Designing a nanobody against ribosomal RNA methyltransferase H

The target is ribosomal RNA large subunit methyltransferase H from Desulforamulus reducens.

Target sequence: MIKISILCVGKLKEKYLAEGIKEYLKRLTPYAKVDISEVPDEPCPENAPMAIEEQVRQKEADKLAKKLRPGTFLVVLDLKGKMLSSEDMAGKIQDLALSGKSDLTFIIGGSIGLAPSLVERANLLLALSNLTFPHQLVRLLLMEQIYRWFKIIHNEPYHK

Starting nanobody: QVQLVESGGGLVQAGGSLRLSCTASGRTDSLKIVAWFRQAPGKERDRVSAINLDGSRTWYHDSVKGRFTISRDNAKNTVYLQMNSLKPEDTAVYYCAASKNFLSSREEEYDYWGQGTQVTVSS

Folding the sequences together gives this model.
């Protein structure tokens, strides 16, 4: 069974988002072992100097990197990433599994973004949209998309 | 219940070719993927190639890419492995395996196994 880790910066604060994520976690149990881990966001002053922002990004990246399993296929969510269709992502997961790569990690960064050191480690830099969303909502959107990808893989009704 | 029967093994000179067949019988409608594994004496069983039975995807181990071709004939419930440019290192017992899950890759994830067919490549 494929193992999927979702690593997030910051704590989920809205109950409706938590309930939505919980529902998709439940739906995913037949398809994959999914876990979600949070690292604390670093305090960053408003209008901080660039050097301070870079320090904050790097501290957050270091916390995330400590949670990465060796050999995981690393997907970093970023607006500069490649936009793929749901079908493309389902196909990529299928190809990874077929080649024996059954450990995937998705990273969702904090409000100030991710340090380049972590972004450069990505096997795939993925953009869910050209639109900007709150990072907490991105967590829910990613959960819905993962569920959709498995429904596509198994040719089960849901997609479209 | 599914049964898998391999055929087409034998002795061949290096540089030669063989075509293996894996025919499935029984309740085959639930099968999603078929793979060929091989095991040389004293070695672990390794996956050589795989094919999704919906025709969407194939996979090859790096050691056989460009030499081996996996294909299917759903009307005959048969999967073939065309092995060209054979090397002594390809000598092994070849097993056909099938799974109900498209995402199966490791040996323990395959539900059904054939008895194996010997392939021997002489130098």
């Amino acid at each position: 069974m494929i193992k999927i880790s979702i690593l997030c910066v910051g704590k989920l604060k809205e109950k409706y988002l938590a309930e939505g994520i919980k529902e998709y976690l439940k739906r995913l149990t037949p398809y994959a072992k999914v876990d979600i881990s949070e690292v604390p966001d670093e305090p960053c002053p408003e209008n901080a100097p660039m050097a301070i922002e870079e320090q904050v990004r790097q501290k957050e990246a270091d916390k995330l990197a400590k949670k990465l399993r060796p050999g995981t296929f690393l997907v970093v969510l970023d607006l500069k990433g490649k936009m793929l269709s749901s079908e493309d992502m389902a196909g990529k997961i299928q190809d990874l599994a077929l080649s024996g790569k059954s450990d995937l990690t998705f990273i969702i960064g904090g409000s100030i973004g991710l340090a380049p050191s972590l972004v450069e480690r990505a096997n795939l830099l993925l953009a869910l949209s050209n639109l900007t969303f709150p990072h907490q909502l991105v967590r829910l959107l990613l959960m819905e998309q993962i569920y959709r990808w498995f429904k596509i893989i198994h040719n089960e009704p849901y997609h479209k | 219940q599914v049964q898998l029967v391999e055929s087409g093994g034998g002795l061949v000179q290096a540089g030669g070719s063989l075509r293996l067949s894996c025919t499935a019988s029984g309740r085959t409608d639930s099968l999603k993927i078929v793979a060929w594994f091989r095991q040389a004496p004293g070695k672990e069983r390794d996956r050589v190639s795989a094919i999704n039975l919906d025709g969407s995807r194939t996979w090859y181990h790096d050691s056989v890419k460009g030499r081996f071709t996996i294909s299917r004939d759903n009307a005959k419930n048969t999967v073939y492995l065309q092995m060209n440019s054979l090397k002594p290192e390809d000598t092994a017992v070849y097993y056909c395996a099938a799974s109900k899950n498209f995402l199966s890759s490791r040996e323990e994830e395959y539900d059904y196994w054939g008895q194996g067919t010997q392939v021997t490549v002489s130098s």

The site on the target takes in a helical stretch from Gly91 to Ser99, the following loop from Gly100 to Ser102, the helical residues Phe150, Ile153 and His154, and Met1 and Ile2 at the start of the chain.

Every structure and outcome here is computed, not measured. Each step mutates the template, meaning the best design so far, and is compared with it. Mutations are always in the nanobody, whose binding loops are CDR1, CDR2 and CDR3.

Step 1. Q: The starting nanobody cannot be placed reliably on the target, so its contacts are unknown. What does mutating phenylalanine 102 to isoleucine in CDR3 do? A: The modelled interface improves greatly, and this design becomes the template. Ile102 only brushes the target's Gln94, Ile153 and His154. Such light contacts hardly explain the gain, though removing the bulky ring may let the loop settle.

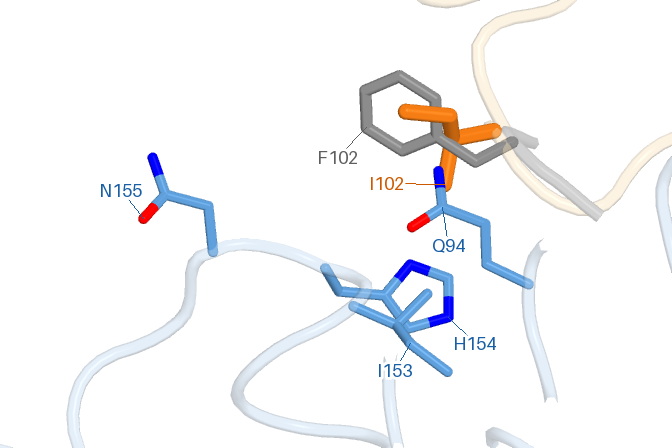
Phenylalanine 102 to isoleucine near target Gln94, Ile153 and His154, with the old side chain in gray, the new one in orange and target residues in blue. In every panel, a dashed line is a polar contact in that particular model; the text goes by what most predictions agree on, which may be fewer bonds.

Step 2. Q: In CDR2, Arg57 forms a salt bridge with the target's Asp95, hydrogen-bonds to Gln94 and lies against Leu98. In CDR3, Ser105 grazes target Ala97 and Gly100. What if we change arginine 57 to methionine and serine 105 to valine? A: The design ranks far lower and has no dependable placement. Uncharged methionine cannot keep the salt bridge, a plausible cost, but the branched valine may share the blame.

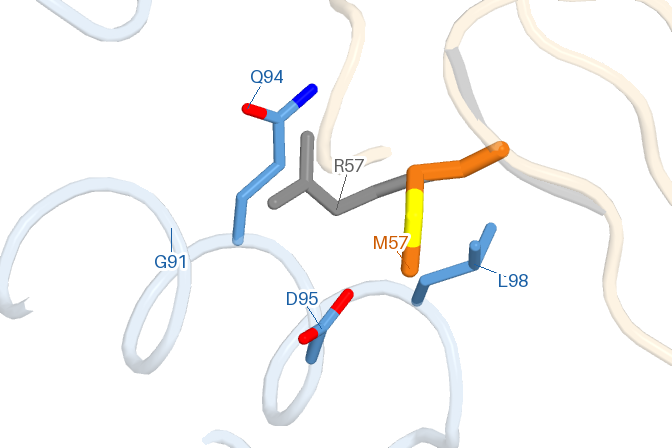
Arginine 57 to methionine, overlaid on the template's pose, with target Gly91, Gln94, Asp95 and Leu98.

Step 3. Q: Arg57 pairs with the target's Asp95, while Asn101 in CDR3 just reaches target His154. How do arginine 57 to lysine and asparagine 101 to aspartate fare? A: The modelled interface deteriorates. Lys57 keeps the salt bridge and rests along the helix but lacks the hydrogen bond to Gln94, and Asp101 still skims His154. Either the loss of arginine's broad tip or the new negative charge could be responsible.

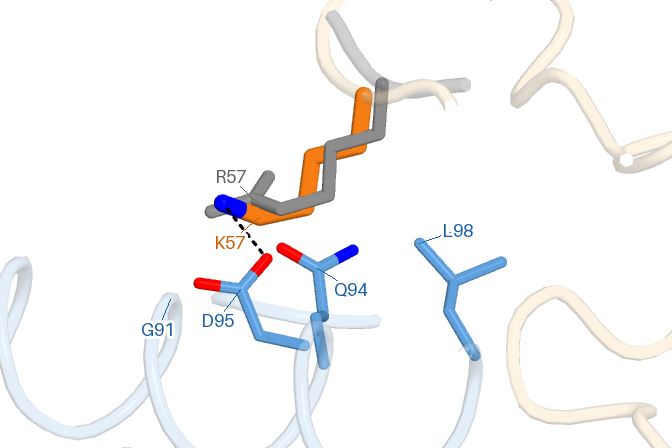
Arginine 57 to lysine beside target Gly91, Gln94, Asp95 and Leu98.

Step 4. Q: Asn52 in CDR2 lightly touches the target's Gln94 and Leu98, and Leu103 in CDR3 nestles among target Ile2, Gln94, Ala97, Phe150 and Ile153. What follows from asparagine 52 to tyrosine with leucine 103 to isoleucine? A: This pair ranks far lower, and no reliable binding position emerges. Tyrosine may crowd the helix, or isoleucine, which branches nearer the backbone, may fit the hydrophobic patch poorly.

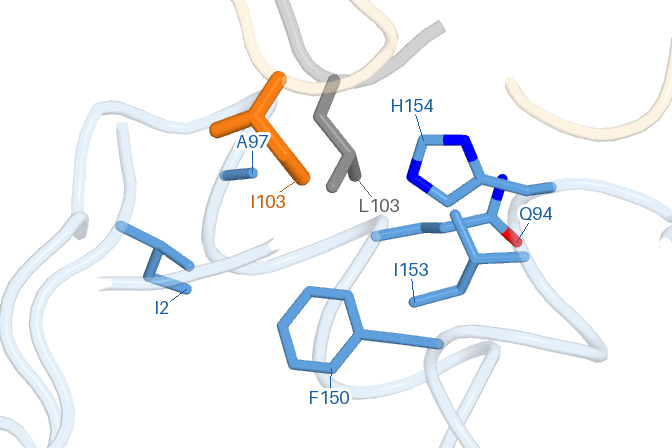
Leucine 103 to isoleucine, with target Ile2, Ala97, Phe150 and Ile153.

Step 5. Q: With Arg57 on the target's Gln94, Asp95 and Leu98, and Asn101 near its His154, what about arginine 57 to histidine plus asparagine 101 to serine? A: The modelled interface deteriorates sharply. His57 rests on Gly91 and Gln94 and hydrogen-bonds to Asp95 without a salt bridge, while Ser101 has no lasting contact. Contacts appear elsewhere, but the nanobody's Glu109 loses its hydrogen bond to the target's Met1 backbone. Histidine, shorter and mostly neutral, is probably a poor substitute for arginine, though it is not tested alone.

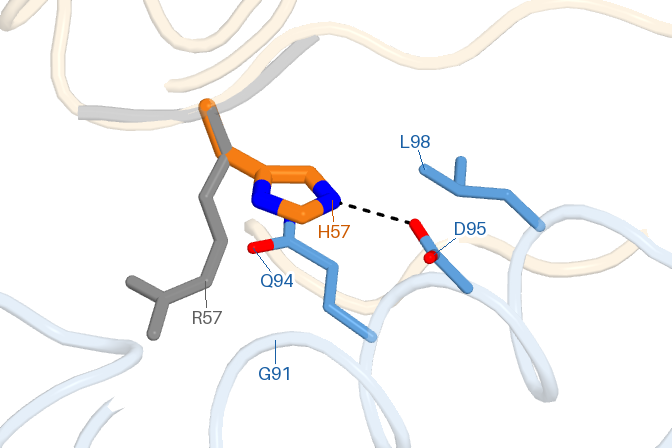
Arginine 57 to histidine, with the template overlaid on the new pose, beside target Gly91, Gln94, Asp95 and Leu98.

Step 6. Q: Arg106 in CDR3 hydrogen-bonds to the target's Ser102, whereas Gly55 in CDR2 and Tyr110 in CDR3 make no consistent contact. What happens with glycine 55 to serine, arginine 106 to proline and tyrosine 110 to phenylalanine? A: The design ranks higher, and all three mutations enter the template. Ser55 grazes Gln94, Pro106 grazes Ser102, and Phe110 stays off the target. The nanobody's Ile33 and Ala50 now meet target Leu98, and its Arg47 meets Ser99, while Arg57 gives up Leu98 and its hydrogen bond to Gln94. Replacing glycine and adding proline may stiffen the loops helpfully, but no single mutation can take the credit.

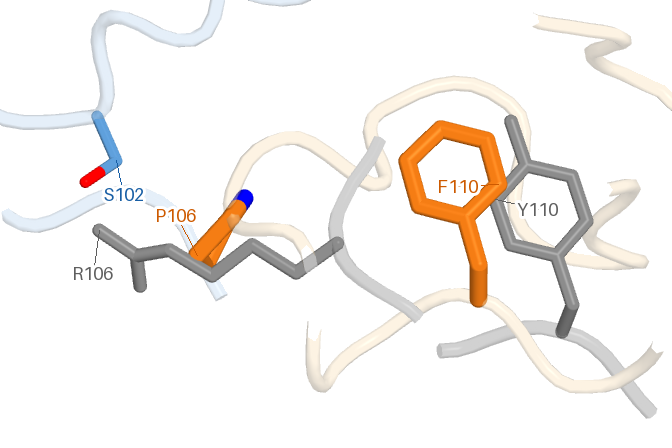
Arginine 106 to proline and tyrosine 110 to phenylalanine, with target Ser102.

Step 7. Q: Ser104 in CDR3 has only a glancing contact with the target's Ala97. How does serine 104 to arginine compare? A: It ranks lower. Arg104 touches Ala97 just as lightly, but neighbouring Leu103 loses its packing against target Ile93, Gln94 and Ala97. The long side chain seems to disturb the leucine's seating while adding little itself.

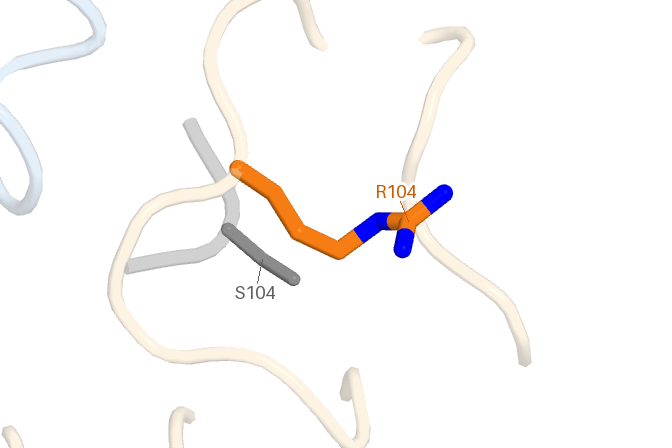
Serine 104 to arginine, with no target residue near enough to draw.

Step 8. Q: Glu109 in CDR3 hydrogen-bonds to the backbone of the target's Met1. What does glutamate 109 to phenylalanine do? A: The modelled interface deteriorates. Phe109 merely brushes Met1, and the nanobody's Ser105 loses a hydrogen bond to the target's Gly100 backbone. The ring cannot replace glutamate as a hydrogen-bond acceptor, which likely contributes to the drop.

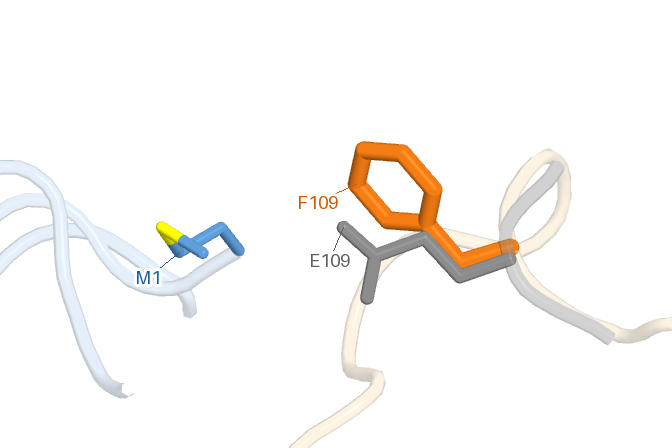
Glutamate 109 to phenylalanine beside target Met1.

Step 9. Q: Ser104 skims the target's Ala97. In this template, Ser105 hydrogen-bonds to the target backbone at Ala97, Gly100 and Lys101 and also presses against Ser102. What comes of serine 104 to alanine with serine 105 to alanine? A: The modelled interface improves, and both mutations join the template. Ala104 still skims Ala97, while Ala105 sits against Ala97 and Gly100 without those hydrogen bonds. The contacts do not explain the gain, although small nonpolar side chains may be easier to bury here than hydroxyls.

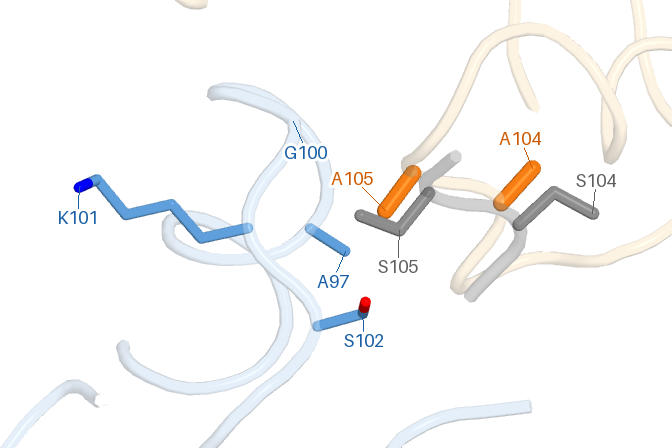
Serine 104 to alanine and serine 105 to alanine, with target Ala97, Gly100, Lys101 and Ser102.

Step 10. Q: Ala50 in CDR2 rests on the target's Leu98, and Leu103 lies among target Ile93, Gln94, Ala97, Phe150 and Ile153. What if we combine alanine 50 to tyrosine with leucine 103 to isoleucine? A: The result ranks far lower and can no longer be placed with confidence. As in step 4, Ile103 arrives with a bulky tyrosine, so altered branching and crowding are both possible causes.

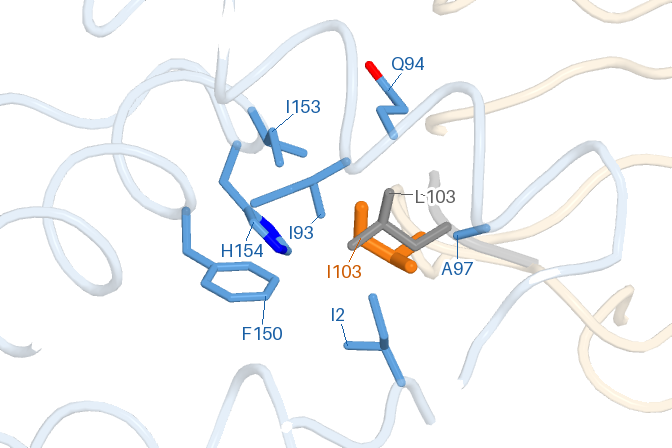
Leucine 103 to isoleucine, with target Ile93, Ala97, Phe150 and Ile153.

Step 11. Q: Leu103 occupies that same patch around the target's Ile93, Phe150 and Ile153. What is the effect of leucine 103 to aspartate alone? A: The modelled interface deteriorates severely. Asp103 leaves the patch for target Met1 and Ile2, hydrogen-bonding to their backbone. The nanobody's Arg47, Ala50 and Ala105 lose packing contacts, although Arg47 and Ser55 gain hydrogen bonds. Burying a charge among hydrophobic side chains is costly, which probably drives the rearrangement.

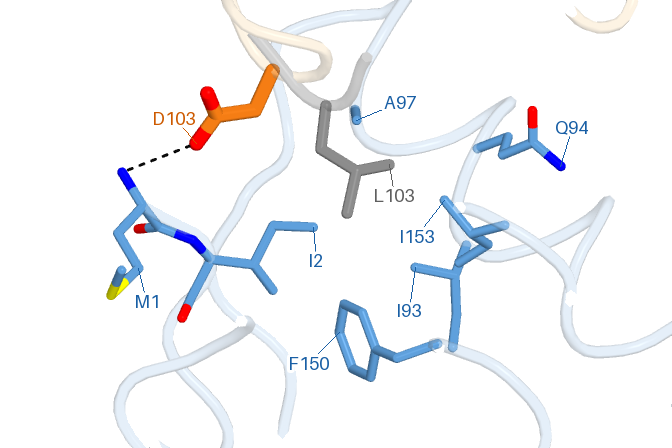
Leucine 103 to aspartate, with target Met1, Ile2, Ile93, Phe150 and Ile153.

Step 12. Q: Asn52 now hydrogen-bonds to the target's Gln94 and leans on Leu98, while Arg57 runs along Gly91 and Gln94 and pairs with Asp95. Where do asparagine 52 to valine and arginine 57 to histidine lead? A: Together they rank far lower. Val52 only grazes Gln94 and Leu98, and His57 trades the salt bridge for a hydrogen bond. Despite new hydrogen bonds elsewhere, the nanobody's Ile33 and Ala50 lose their hold on Leu98. The echo of step 5 suggests that the charge pair matters, though losing Asn52 may also hurt.

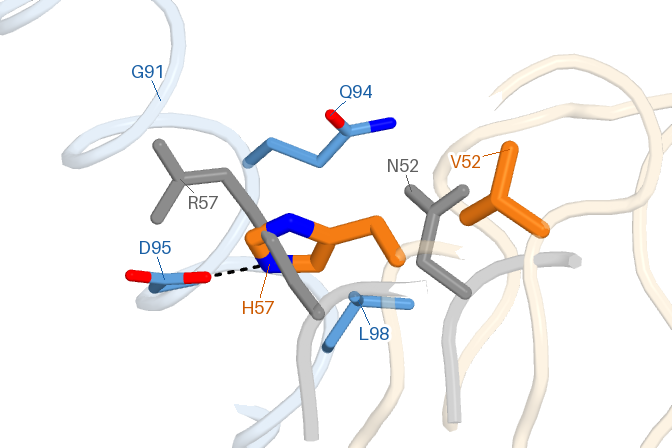
Asparagine 52 to valine and arginine 57 to histidine, with target Gly91, Gln94, Asp95 and Leu98.

Step 13. Q: Ile33 in CDR1 sits against the target's Leu98. What does isoleucine 33 to valine change? A: The ranking is about the same, and the template stays. The shorter Val33 scarcely reaches Leu98, perhaps tolerable because other nanobody residues also cover that leucine.

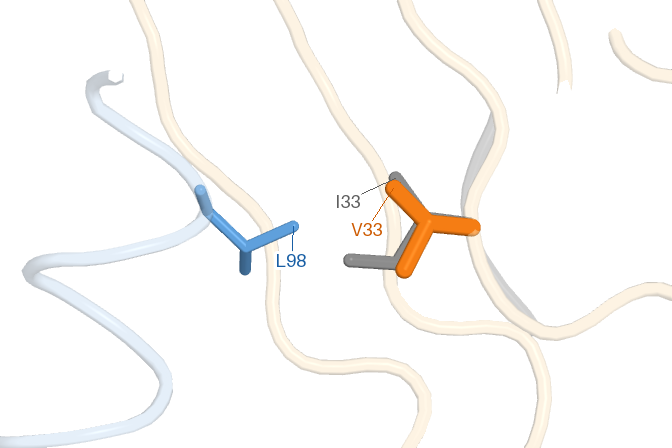
Isoleucine 33 to valine beside target Leu98.

Step 14. Q: In CDR1, Asp29 has no stable contact with the target, while Ile33 meets its Leu98. How does aspartate 29 to serine fare alongside isoleucine 33 to valine? A: The design ranks roughly level, so neither mutation is kept. Ser29 remains off the target, Val33 brushes Leu98, and the nanobody's Arg57 gains a hydrogen bond to the target's Gly91 backbone. Position 29 appears to contribute little.

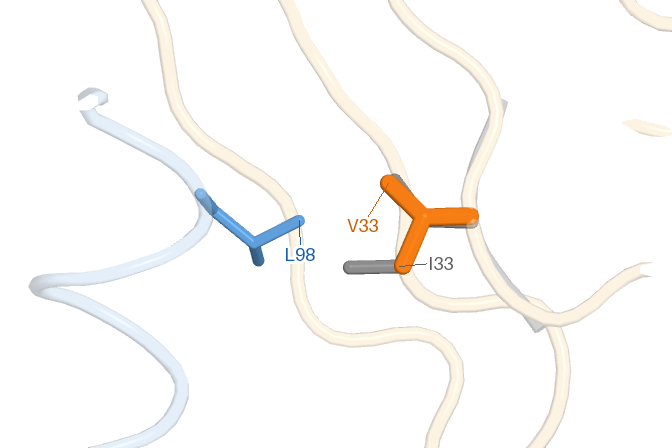
Isoleucine 33 to valine in the double mutant, with target Leu98.

Step 15. Q: Asp54 in CDR2 has no regular partner on the target. What about aspartate 54 to isoleucine? A: The modelled interface is essentially unchanged, and the template is retained. Ile54 finds no partner either, which probably explains why such different chemistry is tolerated.

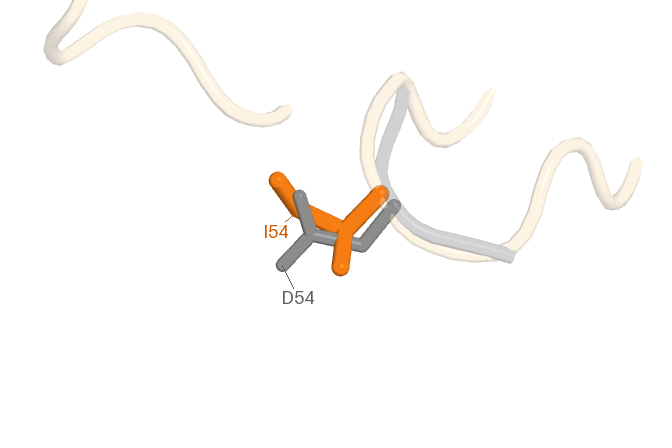
Aspartate 54 to isoleucine, with no target residue close enough to show.

The best design comes from step 9 and ranks far higher than the start, with a confidently predicted interface. It carries Ser55, Ile102, Ala104, Ala105, Pro106 and Phe110.

Final nanobody: QVQLVESGGGLVQAGGSLRLSCTASGRTDSLKIVAWFRQAPGKERDRVSAINLDSSRTWYHDSVKGRFTISRDNAKNTVYLQMNSLKPEDTAVYYCAASKNILAAPEEEFDYWGQGTQVTVSS

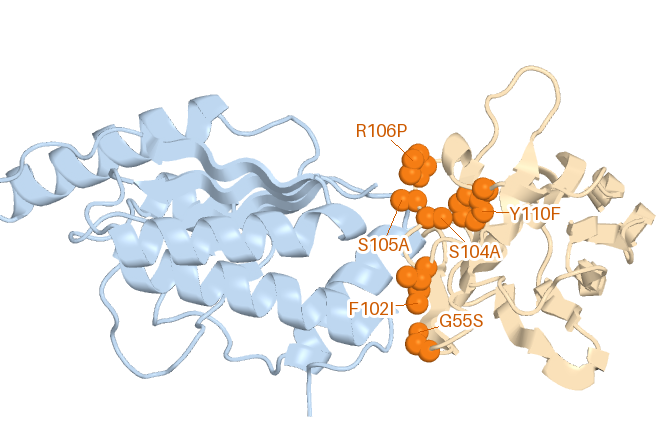
The final complex, with the target in pale blue, the nanobody in pale orange and side chains that differ from the start as orange spheres.

For this target, the predictions favor a hydrophobic centre with polar anchors around it. In CDR3, Leu103 fills the patch formed by the target's Ile93, Ala97, Phe150 and Ile153. Beside it, isoleucine is much preferred to phenylalanine at 102, against Ile153, and a small Ala105 fits against Ala97 and Gly100. The nanobody's Ile33, Ala50, Asn52 and Trp59 surround target Leu98, while framework Arg47 covers Ser99 and Gly100. The favored anchors are Arg57, salt-bridged to target Asp95, Asn52, hydrogen-bonded to target Gln94, and Glu109, hydrogen-bonded to the target's Met1 backbone.

The predictions argue against aspartate at 103, arginine at 104 and phenylalanine at 109, each tested alone. Replacing Arg57 or Asn52, or placing tyrosine at 50 or isoleucine at 103, also looks unfavorable, though that evidence comes only from combined mutations. Serine at 29, valine at 33 and isoleucine at 54 appear tolerated but bring no predicted benefit.